Antibody variants against a phage baseplate assembly protein

A lysine on one strand of the target, paired with two acidic side chains of the starting antibody, is the landmark of this site. The target is a phage baseplate assembly protein from Enterobacteriaceae, and the binder is an antibody Fv. All structures and binding outcomes here are computed predictions, and none comes from an assay.

Target sequence: MIGMDRRTGRAVSDTEQLISRLGQVMTTPKGARNRLRDFGSDVLKYYSANITPTTALLMKSAASDALTEPVNGLLDFECSKINIHPREAGCVMEFVGVFNGKTETVSVPLNV

Starting design: VH: QITLKESGPTLVKPTQTLTLTCTFSGFSDDPASLQASWIRQPPGKALEWLASILEGDIKDYNPSLKSRLTVTKDTSKNQVVLTMTNMDPVDTATYYCARMYSTTLDYWGQGTLVTVSS VL: DIQMTQSPSSLSTSVGDRVTITCRASQDIDDELAWYQQKPGKAPKLLIYDADKLHSGVASRFSGSGSGTDFTFTISSLQPEDVATYFCQQDLLYPWTFGQGTKLEIK

Here is the predicted structure of the unmutated complex.
């Protein structure tokens, strides 16, 4: 369940925060941040309007590499599977793994 | 364990809309997290994937049939519903629903044969 | 779309024999391939996922191998209850596609 209204002081769920962190990493090209040049991923380097089997495999590889980069702050998520779901505009990346001792399936939209 | 069961009409006339319901039970997680697919098998032919519904109400459709398909999920009733418009005799098939974990179809319903004829 | 081609289309062999079925993808799908067993009048049953991983509760005589475009499904020692049709399926990209099936019979 997503956290409730922020003006009441209720915290956003840990899963909602994970989705946000994944989204930030997967949509930030490496070198886009001056102080954290290794931050981000090469996912968008391989993204195209027509996702083919080849580009899907390259995007999965780029995402996998980004998950293990310490500067990205995602080491608390033990990802075991990455799936690409194409859309007419963008795609959805699905991440399956363990977070806080629980198996989670987390979807991150990539809009272009 | 999780079980899925398809229900709906077994005979449909050409041009009519087919509505099939998949009822799931024994799912230990939040029902909203259930991911499911619809697959059909025409007599003597290969399985054909129709549609999937993911967590977060994300939907995917077979491009060749997309204009005719709608998939929805009703978590209060533990149901996934497929609607297929403008039915034709070539759509005669056994229709299955299956639980999707990641992209794997690990548990299937028994299937329901839908015959389209006048 | 990614086409899946199985070989052979049917197979008849003896109890205790090693059975081998192949599946070829029209494009590189890495290890995104599943194998299913379907008995007459029944729904498919998942046996192998990600090309070589045995699904929970499936007998160890079943195995899979391969990556890229060429995949193999093996029954190490055929049992009477293994009479069925076997299908491969790619799950890399929509539309997910299935092989046409291999009908396995016992002599």
């Amino acid at each position: 369940m997503i956290g409730m209204d922020r003006r009441t002081g209720r915290a956003v769920s840990d899963t909602e925060q994970l989705i946000s962190r994944l989204g930030q990493v997967m949509t930030t090209p490496k070198g886009a941040r001056n102080r954290l040049r290794d931050f981000g991923s090469d996912v968008l380097k391989y993204y195209s309007a027509n996702i083919t089997p080849t580009t899907a495999l390259l995007m999965k590889s780029a995402a996998s590499d980004a998950l293990t980069e310490p500067v990205n702050g995602l080491l608390d998520f033990e990802c075991s599977k990455i799936n690409i779901h194409p859309r007419e505009a963008g795609c959805v990346m699905e991440f399956v793994g363990v977070f806080n001792g629980k198996t989670e399936t987390v979807s991150v939209p990539l809009n272009v | 364990q999780i079980t899925l069961k398809e229900s709906g009409p077994t005979l449909v006339k050409p041009t009519q809309t087919l509505t099939l319901t998949c009822t799931f039970s024994g799912f230990s997680d939040d029902p909203a997290s259930l991911q499911a697919s619809w697959i059909r098998q025409p007599p003597g032919k290969a399985l054909e994937w129709l549609a999937s519904i993911l967590e977060g109400d994300i939907k995917d459709y077979n491009p060749s049939l997309k204009s005719r398909l709608t998939v929805t999920k009703d978590t209060s009733k533990n149901q996934v519903v497929l609607t297929m418009t403008n039915m034709d005799p070539v759509d005669t098939a056994t229709y299955y629903c299956a639980r999707m974990y990641s992209t794997t179809l690990d548990y299937w319903g028994q299937g329901t044969l839908v015959t389209v004829s006048s | 779309d990614i086409q899946m081609t199985q070989s052979p289309s049917s197979l008849s062999t003896s109890v205790g024999d090693r059975v081998t079925i192949t599946c070829r993808a029209s494009q590189d799908i890495d290890d995104e391939l599943a194998w299913y067993q379907q008995k007459p009048g029944k729904a498919p049953k998942l046996l192998i996922y990600d090309a070589d991983k045995l699904h929970s509760g499936v007998a160890s005589r079943f195995s899979g191998s391969g990556s890229g475009t060429d995949f193999t499904f093996t029954i190490s020692s055929l049992q009477p209850e293994d009479v069925a049709t076997y299908f491969c399926q790619q799950d890399l990209l929509y539309p997910w596609t299935f092989g046409q099936g291999t009908k396995l019979e016992i002599k």

Numbering runs sequentially along each chain. That lysine is target Lys81, and its partners are light-chain Glu32 and Asp50. Heavy-chain loops meet target Asn83, His85 and Glu94, while light-chain Leu92 and Leu93 cover a mostly nonpolar patch around target Pro53. Each mutant is made from, and compared with, the best design so far.

Problem: Summarise the predicted binding consequence of heavy-chain S102A.

Solution: Essentially unaltered binding, so the edit is not kept. Ser102 in CDR-H3 hydrogen-bonds to target Asn83. Alanine bonds to that residue through backbone and rests against target Val96, which may offset the missing hydroxyl.

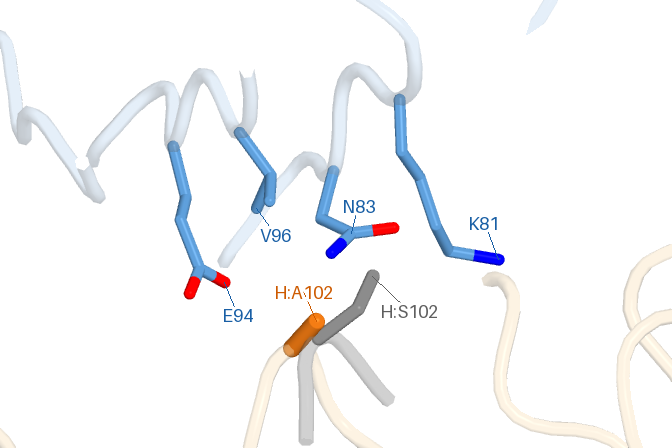
Heavy-chain S102A, with the old side chain gray, the new one orange, and target Lys81, Asn83, Glu94 and Val96 blue. Each close-up shows one of several predicted models, with close polar atoms joined by dashes; the text counts only contacts that most of the models share.

Problem: Heavy-chain D60Y/S102K would impair recognition of the target. True?

Solution: True; predicted recognition is greatly impaired. Asp60 in CDR-H2 normally forms a salt bridge with target Arg87, and Ser102 bonds to target Asn83. With both enlarged, the antibody cannot be placed reliably, so neither edit can be singled out.

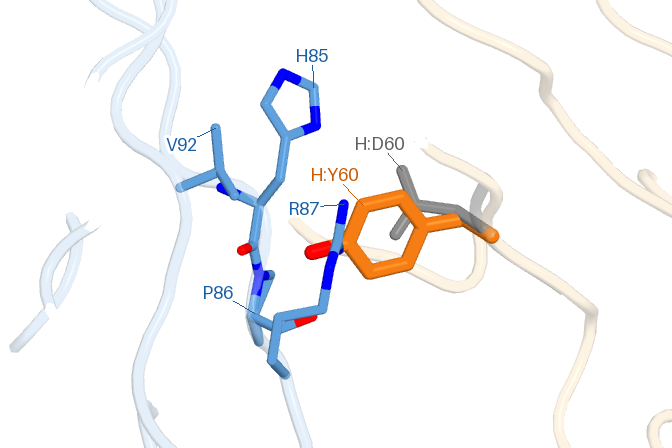
Heavy-chain D60Y overlaid on the earlier pose, near target His85, Pro86 and Arg87.

Problem: Gain, loss or no change from heavy-chain S102G/T103I?

Solution: A large predicted loss. Both original residues touch target Asn83. Glycine may loosen the loop, and isoleucine may suit a polar neighbour poorly, but the mutant's pose is too uncertain to tell.

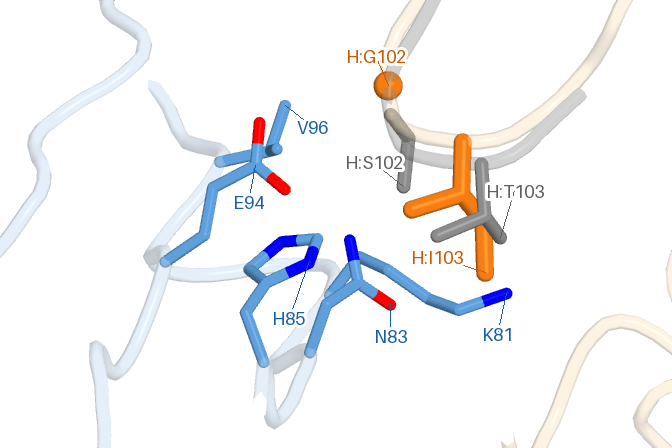
Heavy-chain S102G/T103I overlaid on the earlier pose, near target Lys81, Asn83 and His85.

Problem: Classify binding with heavy-chain D60M/T103S as increased, decreased or unchanged.

Solution: Predicted to be about unchanged. Met60 trades the salt bridge for packing along target His85, Pro86 and Arg87, while Ser103 only grazes target Asn83. The edits may each be neutral, or they may cancel.

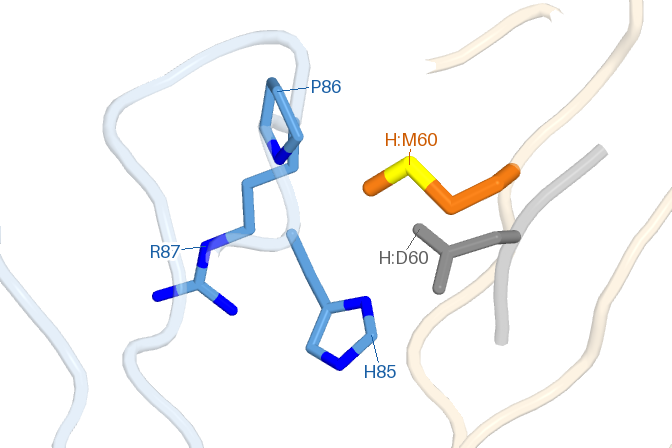
Heavy-chain D60M beside target His85, Pro86 and Arg87.

Problem: Is binding worse or better with heavy-chain K59D?

Solution: Neither; modelled binding holds about level. Lys59 in CDR-H2 hardly reaches target Arg87, whereas aspartate makes a backbone hydrogen bond with it. Heavy-chain Lys66, however, loses its salt bridge to target Glu88, perhaps an even trade.

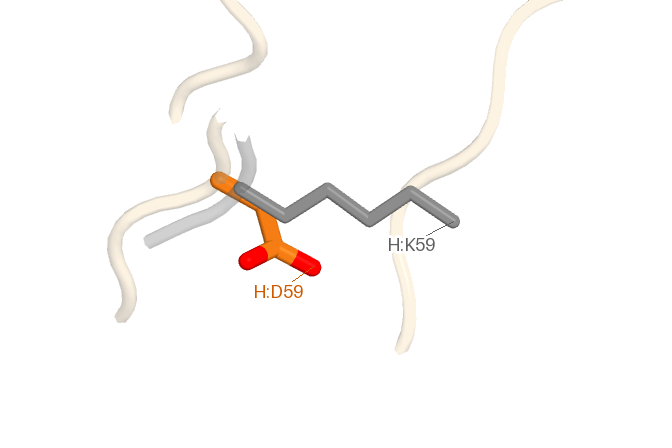
Heavy-chain K59D, with no target residue near enough to draw.

Problem: Does heavy-chain Y101I give better affinity than the best design so far?

Solution: No, about equal predicted affinity, and the starting design stays. Tyr101 in CDR-H3 only brushes the target's Val96 and Thr103, so there seems little to lose. Isoleucine makes no lasting contact, though heavy-chain Asp60 now leans on target His85.

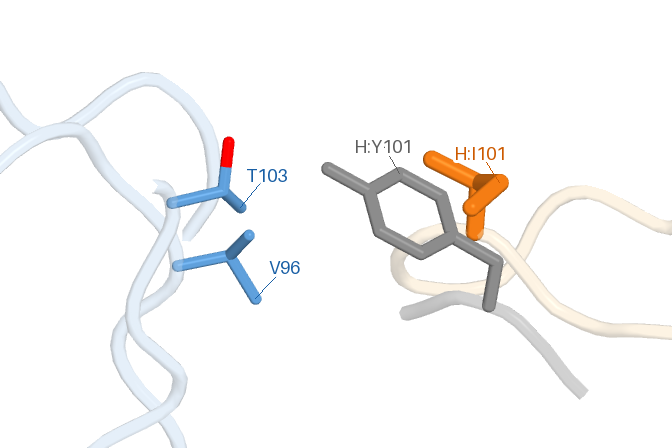
Heavy-chain Y101I near the target's Val96 and Thr103.

Problem: Summarise the binding consequence of heavy-chain T103N.

Solution: Greatly enhanced predicted binding, and the edit is carried forward. Threonine simply packs against target Asn83; asparagine keeps that packing and adds a hydrogen bond. An amide can both donate and accept hydrogen bonds, which plausibly makes one asparagine a good partner for another.

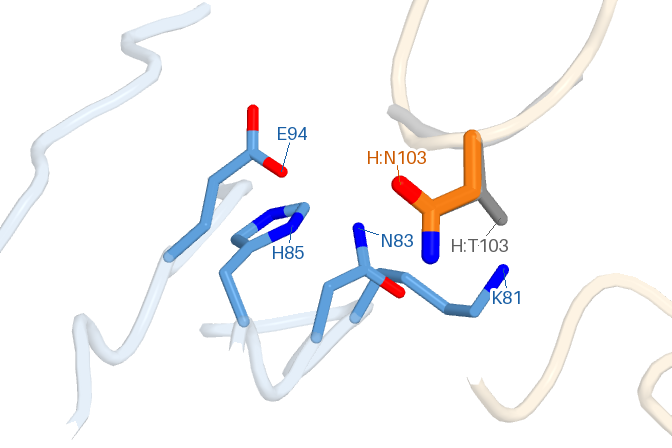
Heavy-chain T103N among target Lys81, Asn83, His85 and Glu94.

Problem: Heavy-chain D60Q with light-chain D30G would impair recognition. True?

Solution: Not true; predicted recognition improves, and both edits are kept. Gln60 exchanges the salt bridge to target Arg87 for a hydrogen bond to the backbone of target Pro86. Gly30 in CDR-L1 gives up most of the aspartate's contact with target Leu57. Meanwhile light-chain Tyr94 gains a hydrogen bond to target His85 and packing on target Pro86. The interface may settle more snugly, but neither edit earns sole credit.

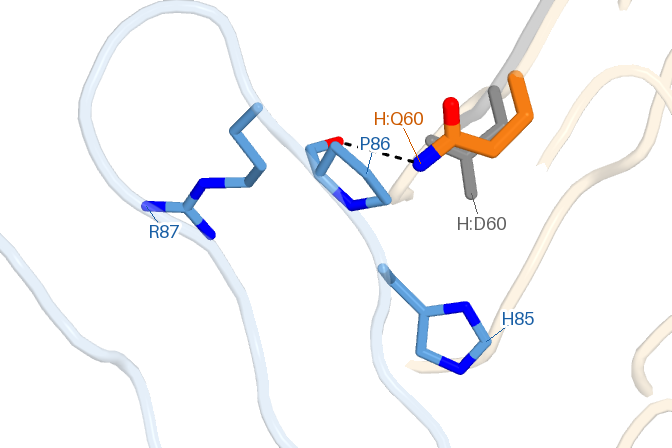
Heavy-chain D60Q beside target His85, Pro86 and Arg87.

Problem: Gain, loss or no change from heavy-chain S102W?

Solution: A large computed loss. The small serine bonded to target Asn83 becomes the bulkiest residue of all, and no dependable pose emerges. Since alanine is tolerated, crowding is a reasonable guess.

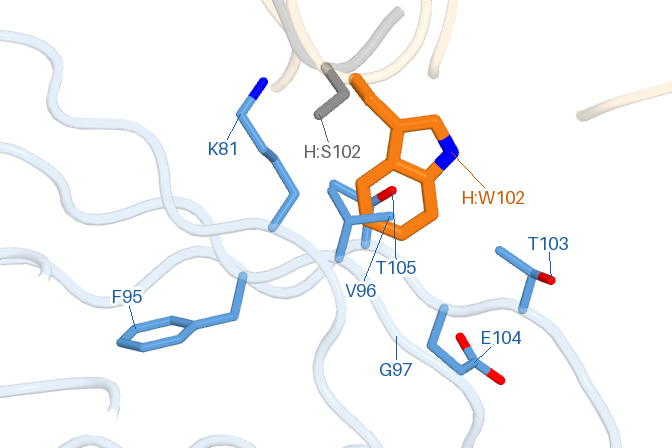
Heavy-chain S102W overlaid on the earlier pose, near the target's Lys81, Val96, Thr103 and Thr105.

Problem: Classify binding with heavy-chain S102D as increased, decreased or unchanged.

Solution: Predicted to be sharply decreased. Aspartate still bonds to target Asn83, packs against target Lys81 and Val96, and even forms a salt bridge with that lysine. But heavy-chain Asn103 loses its hydrogen bond. Disturbing the neighbour and partly burying a charge may cost more than the new contacts repay.

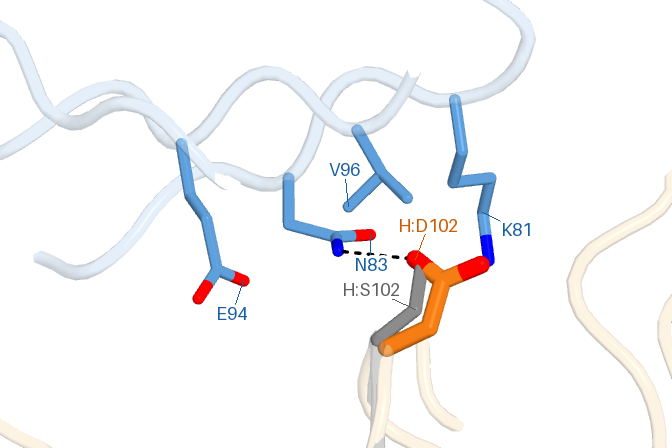
Heavy-chain S102D among target Lys81, Asn83, Glu94 and Val96.

Problem: Is binding worse or better with heavy-chain S102N/N103T?

Solution: Far worse, by prediction. Asn102 retains a bond to target Asn83 and adds packing on target Lys81 and Val96, while Thr103 touches target Asn83 without bonding. Undoing T103N could explain much of the drop, leaving the share of S102N unclear.

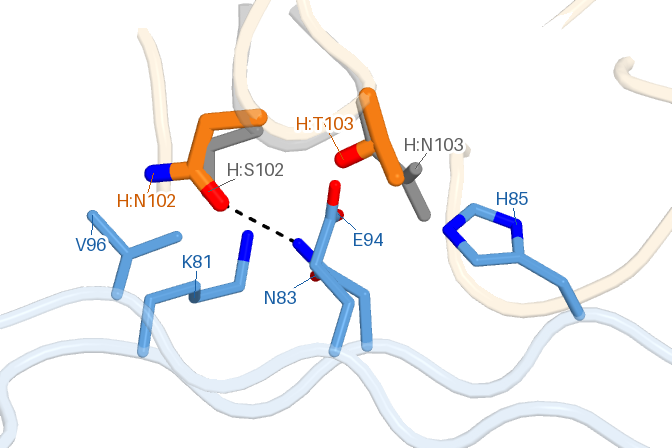
Heavy-chain S102N/N103T near target Lys81, Asn83, His85 and Val96.

Problem: Does heavy-chain S102E/N103Y give better affinity than the best design so far?

Solution: No, much poorer predicted affinity. Both hydrogen-bonding partners of target Asn83 give way to larger residues. They may not fit, though there is no trustworthy pose to check.

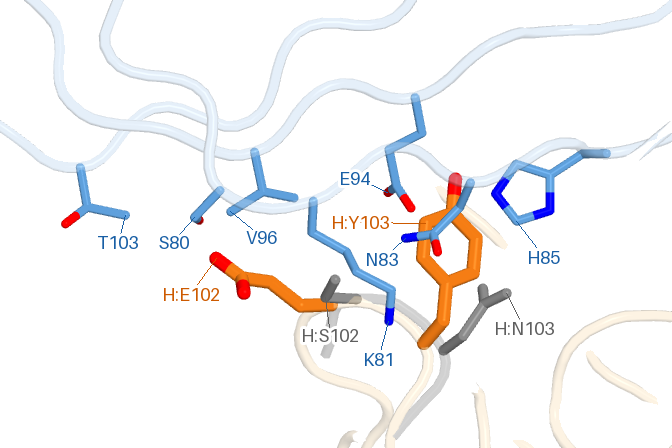
Heavy-chain S102E/N103Y overlaid on the earlier pose, near target Lys81, Asn83, His85 and Glu94.

Problem: Summarise the binding consequence of light-chain D50W.

Solution: Greatly reduced modelled binding. Asp50 in CDR-L2 both packs against target Lys81 and pairs with its charge. Tryptophan preserves only the packing, which suggests that the salt bridge is what matters.

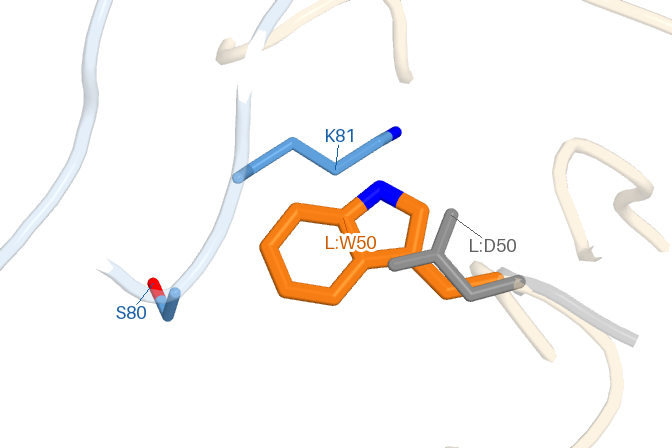
Light-chain D50W beside target Ser80 and Lys81.

Problem: Heavy-chain N103Q with light-chain E32N would impair recognition. True?

Solution: True; predicted recognition suffers badly. Gln103, one carbon longer, lies against target Asn83 and His85 without the hydrogen bond. In CDR-L1, Asn32 turns the salt bridges to target Lys60 and Lys81 into hydrogen bonds. Either change, or both, could be responsible.

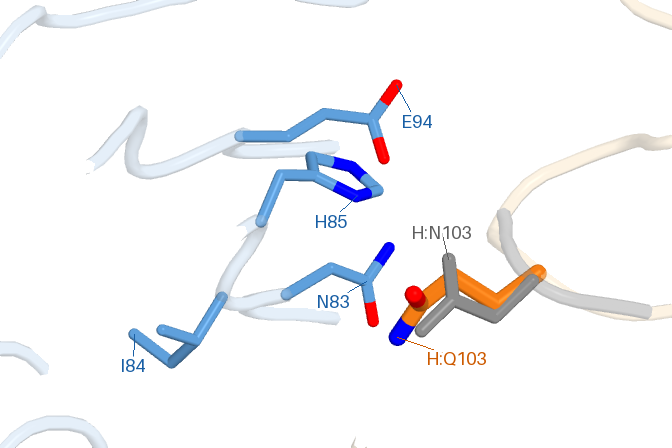
Heavy-chain N103Q near target Asn83, Ile84, His85 and Glu94.

Problem: Gain, loss or no change from heavy-chain Q60M with light-chain W96F?

Solution: A predicted gain, and both edits are carried forward. Met60 packs against target Pro86 in place of bonding to its backbone, a natural match of nonpolar groups. Light-chain position 96, in CDR-L3, has no stable target contact before or after. Heavy-chain Asn103 actually loses its hydrogen bond, so that bond may not be all that asparagine offers. The contacts neither fully explain the gain nor assign it to one edit.

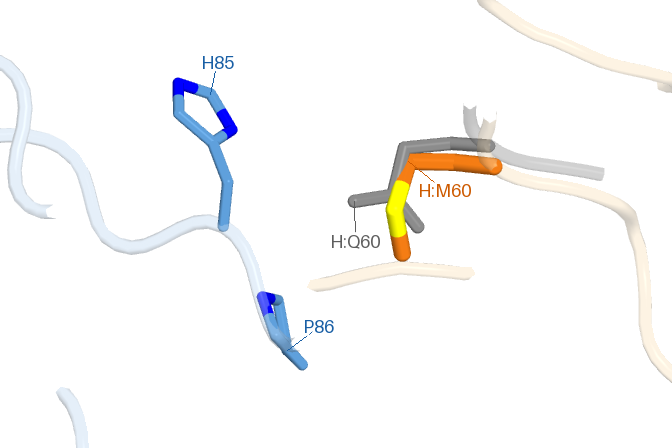
Heavy-chain Q60M beside target His85 and Pro86.

Problem: Classify binding with heavy-chain S102Q as increased, decreased or unchanged.

Solution: Decreased, as computed. Serine here makes a backbone hydrogen bond with target Lys81 as well as its bond to target Asn83. Glutamine loses both and merely rests on target Lys81 and Val96, again suggesting a position suited to small residues.

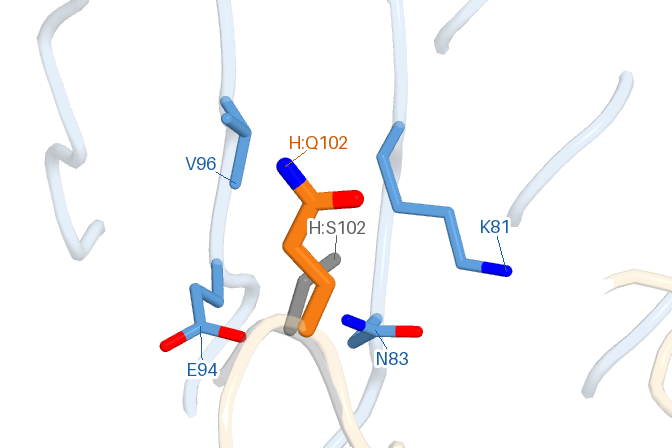
Heavy-chain S102Q among target Lys81, Asn83, Glu94 and Val96.

Problem: Is binding worse or better with heavy-chain I58L and light-chain L92D?

Solution: Predicted to be worse. The pose shifts, and residue 58 in CDR-H2 moves from target Val92 to target Tyr46. In CDR-L3, Asp92 forms salt bridges with target Lys60 and Lys81 but abandons leucine's packing on target Pro53, Leu57 and Lys60. Lost nonpolar contact may be the cost, though the edits cannot be separated.

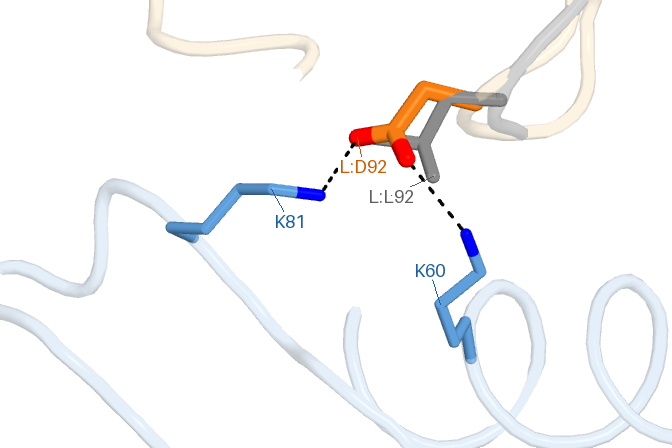
Light-chain L92D near target Lys60 and Lys81, with the old binder overlaid on the new pose.

Problem: Does heavy-chain I58V with light-chain Y94N give better affinity than the best design so far?

Solution: No, far poorer expected affinity. Val58 still meets target Val92, but Asn94 in CDR-L3 loses tyrosine's bond and packing with target His85 and scarcely reaches target Pro86. The missing tyrosine is the likelier cause, although that edit is not tested alone.

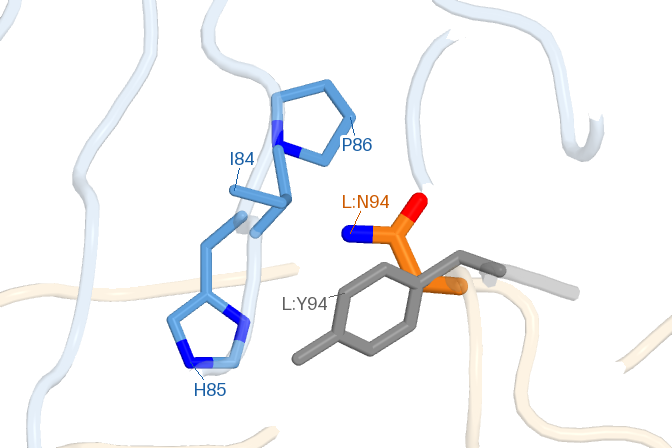
Light-chain Y94N beside target Ile84, His85 and Pro86.

The best design overall carries heavy-chain D60M/T103N and light-chain D30G/W96F. It is predicted to bind far better than the start, with a confidently modelled interface.

Final design: VH: QITLKESGPTLVKPTQTLTLTCTFSGFSDDPASLQASWIRQPPGKALEWLASILEGDIKMYNPSLKSRLTVTKDTSKNQVVLTMTNMDPVDTATYYCARMYSNTLDYWGQGTLVTVSS VL: DIQMTQSPSSLSTSVGDRVTITCRASQDIGDELAWYQQKPGKAPKLLIYDADKLHSGVASRFSGSGSGTDFTFTISSLQPEDVATYFCQQDLLYPFTFGQGTKLEIK

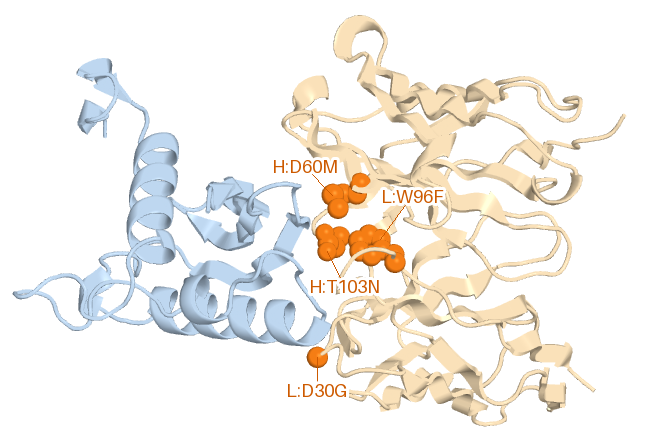
The whole final complex, with the target pale blue, the binder pale orange and side chains that differ from the start as orange spheres.

What, then, does this target want? At target Asn83, the predictions favor asparagine at heavy-chain 103, the clearest single improvement, beside a small residue such as serine at heavy-chain 102. At target Lys60 and Lys81, they favor the negative charges of light-chain Glu32 and Asp50. Around target His85 and Pro86, they favor light-chain Tyr94 and a flexible, uncharged residue such as methionine at heavy-chain 60, although both preferences rest on paired edits. Light-chain Leu92 and Leu93 supply nonpolar cover around target Pro53.

The predictions argue against enlarging heavy-chain 102, removing the acids that face the target lysines, or putting short polar residues at light-chain 92 and 94. They also caution against judging by new contacts alone, since a mutant can gain a salt bridge and still fare worse.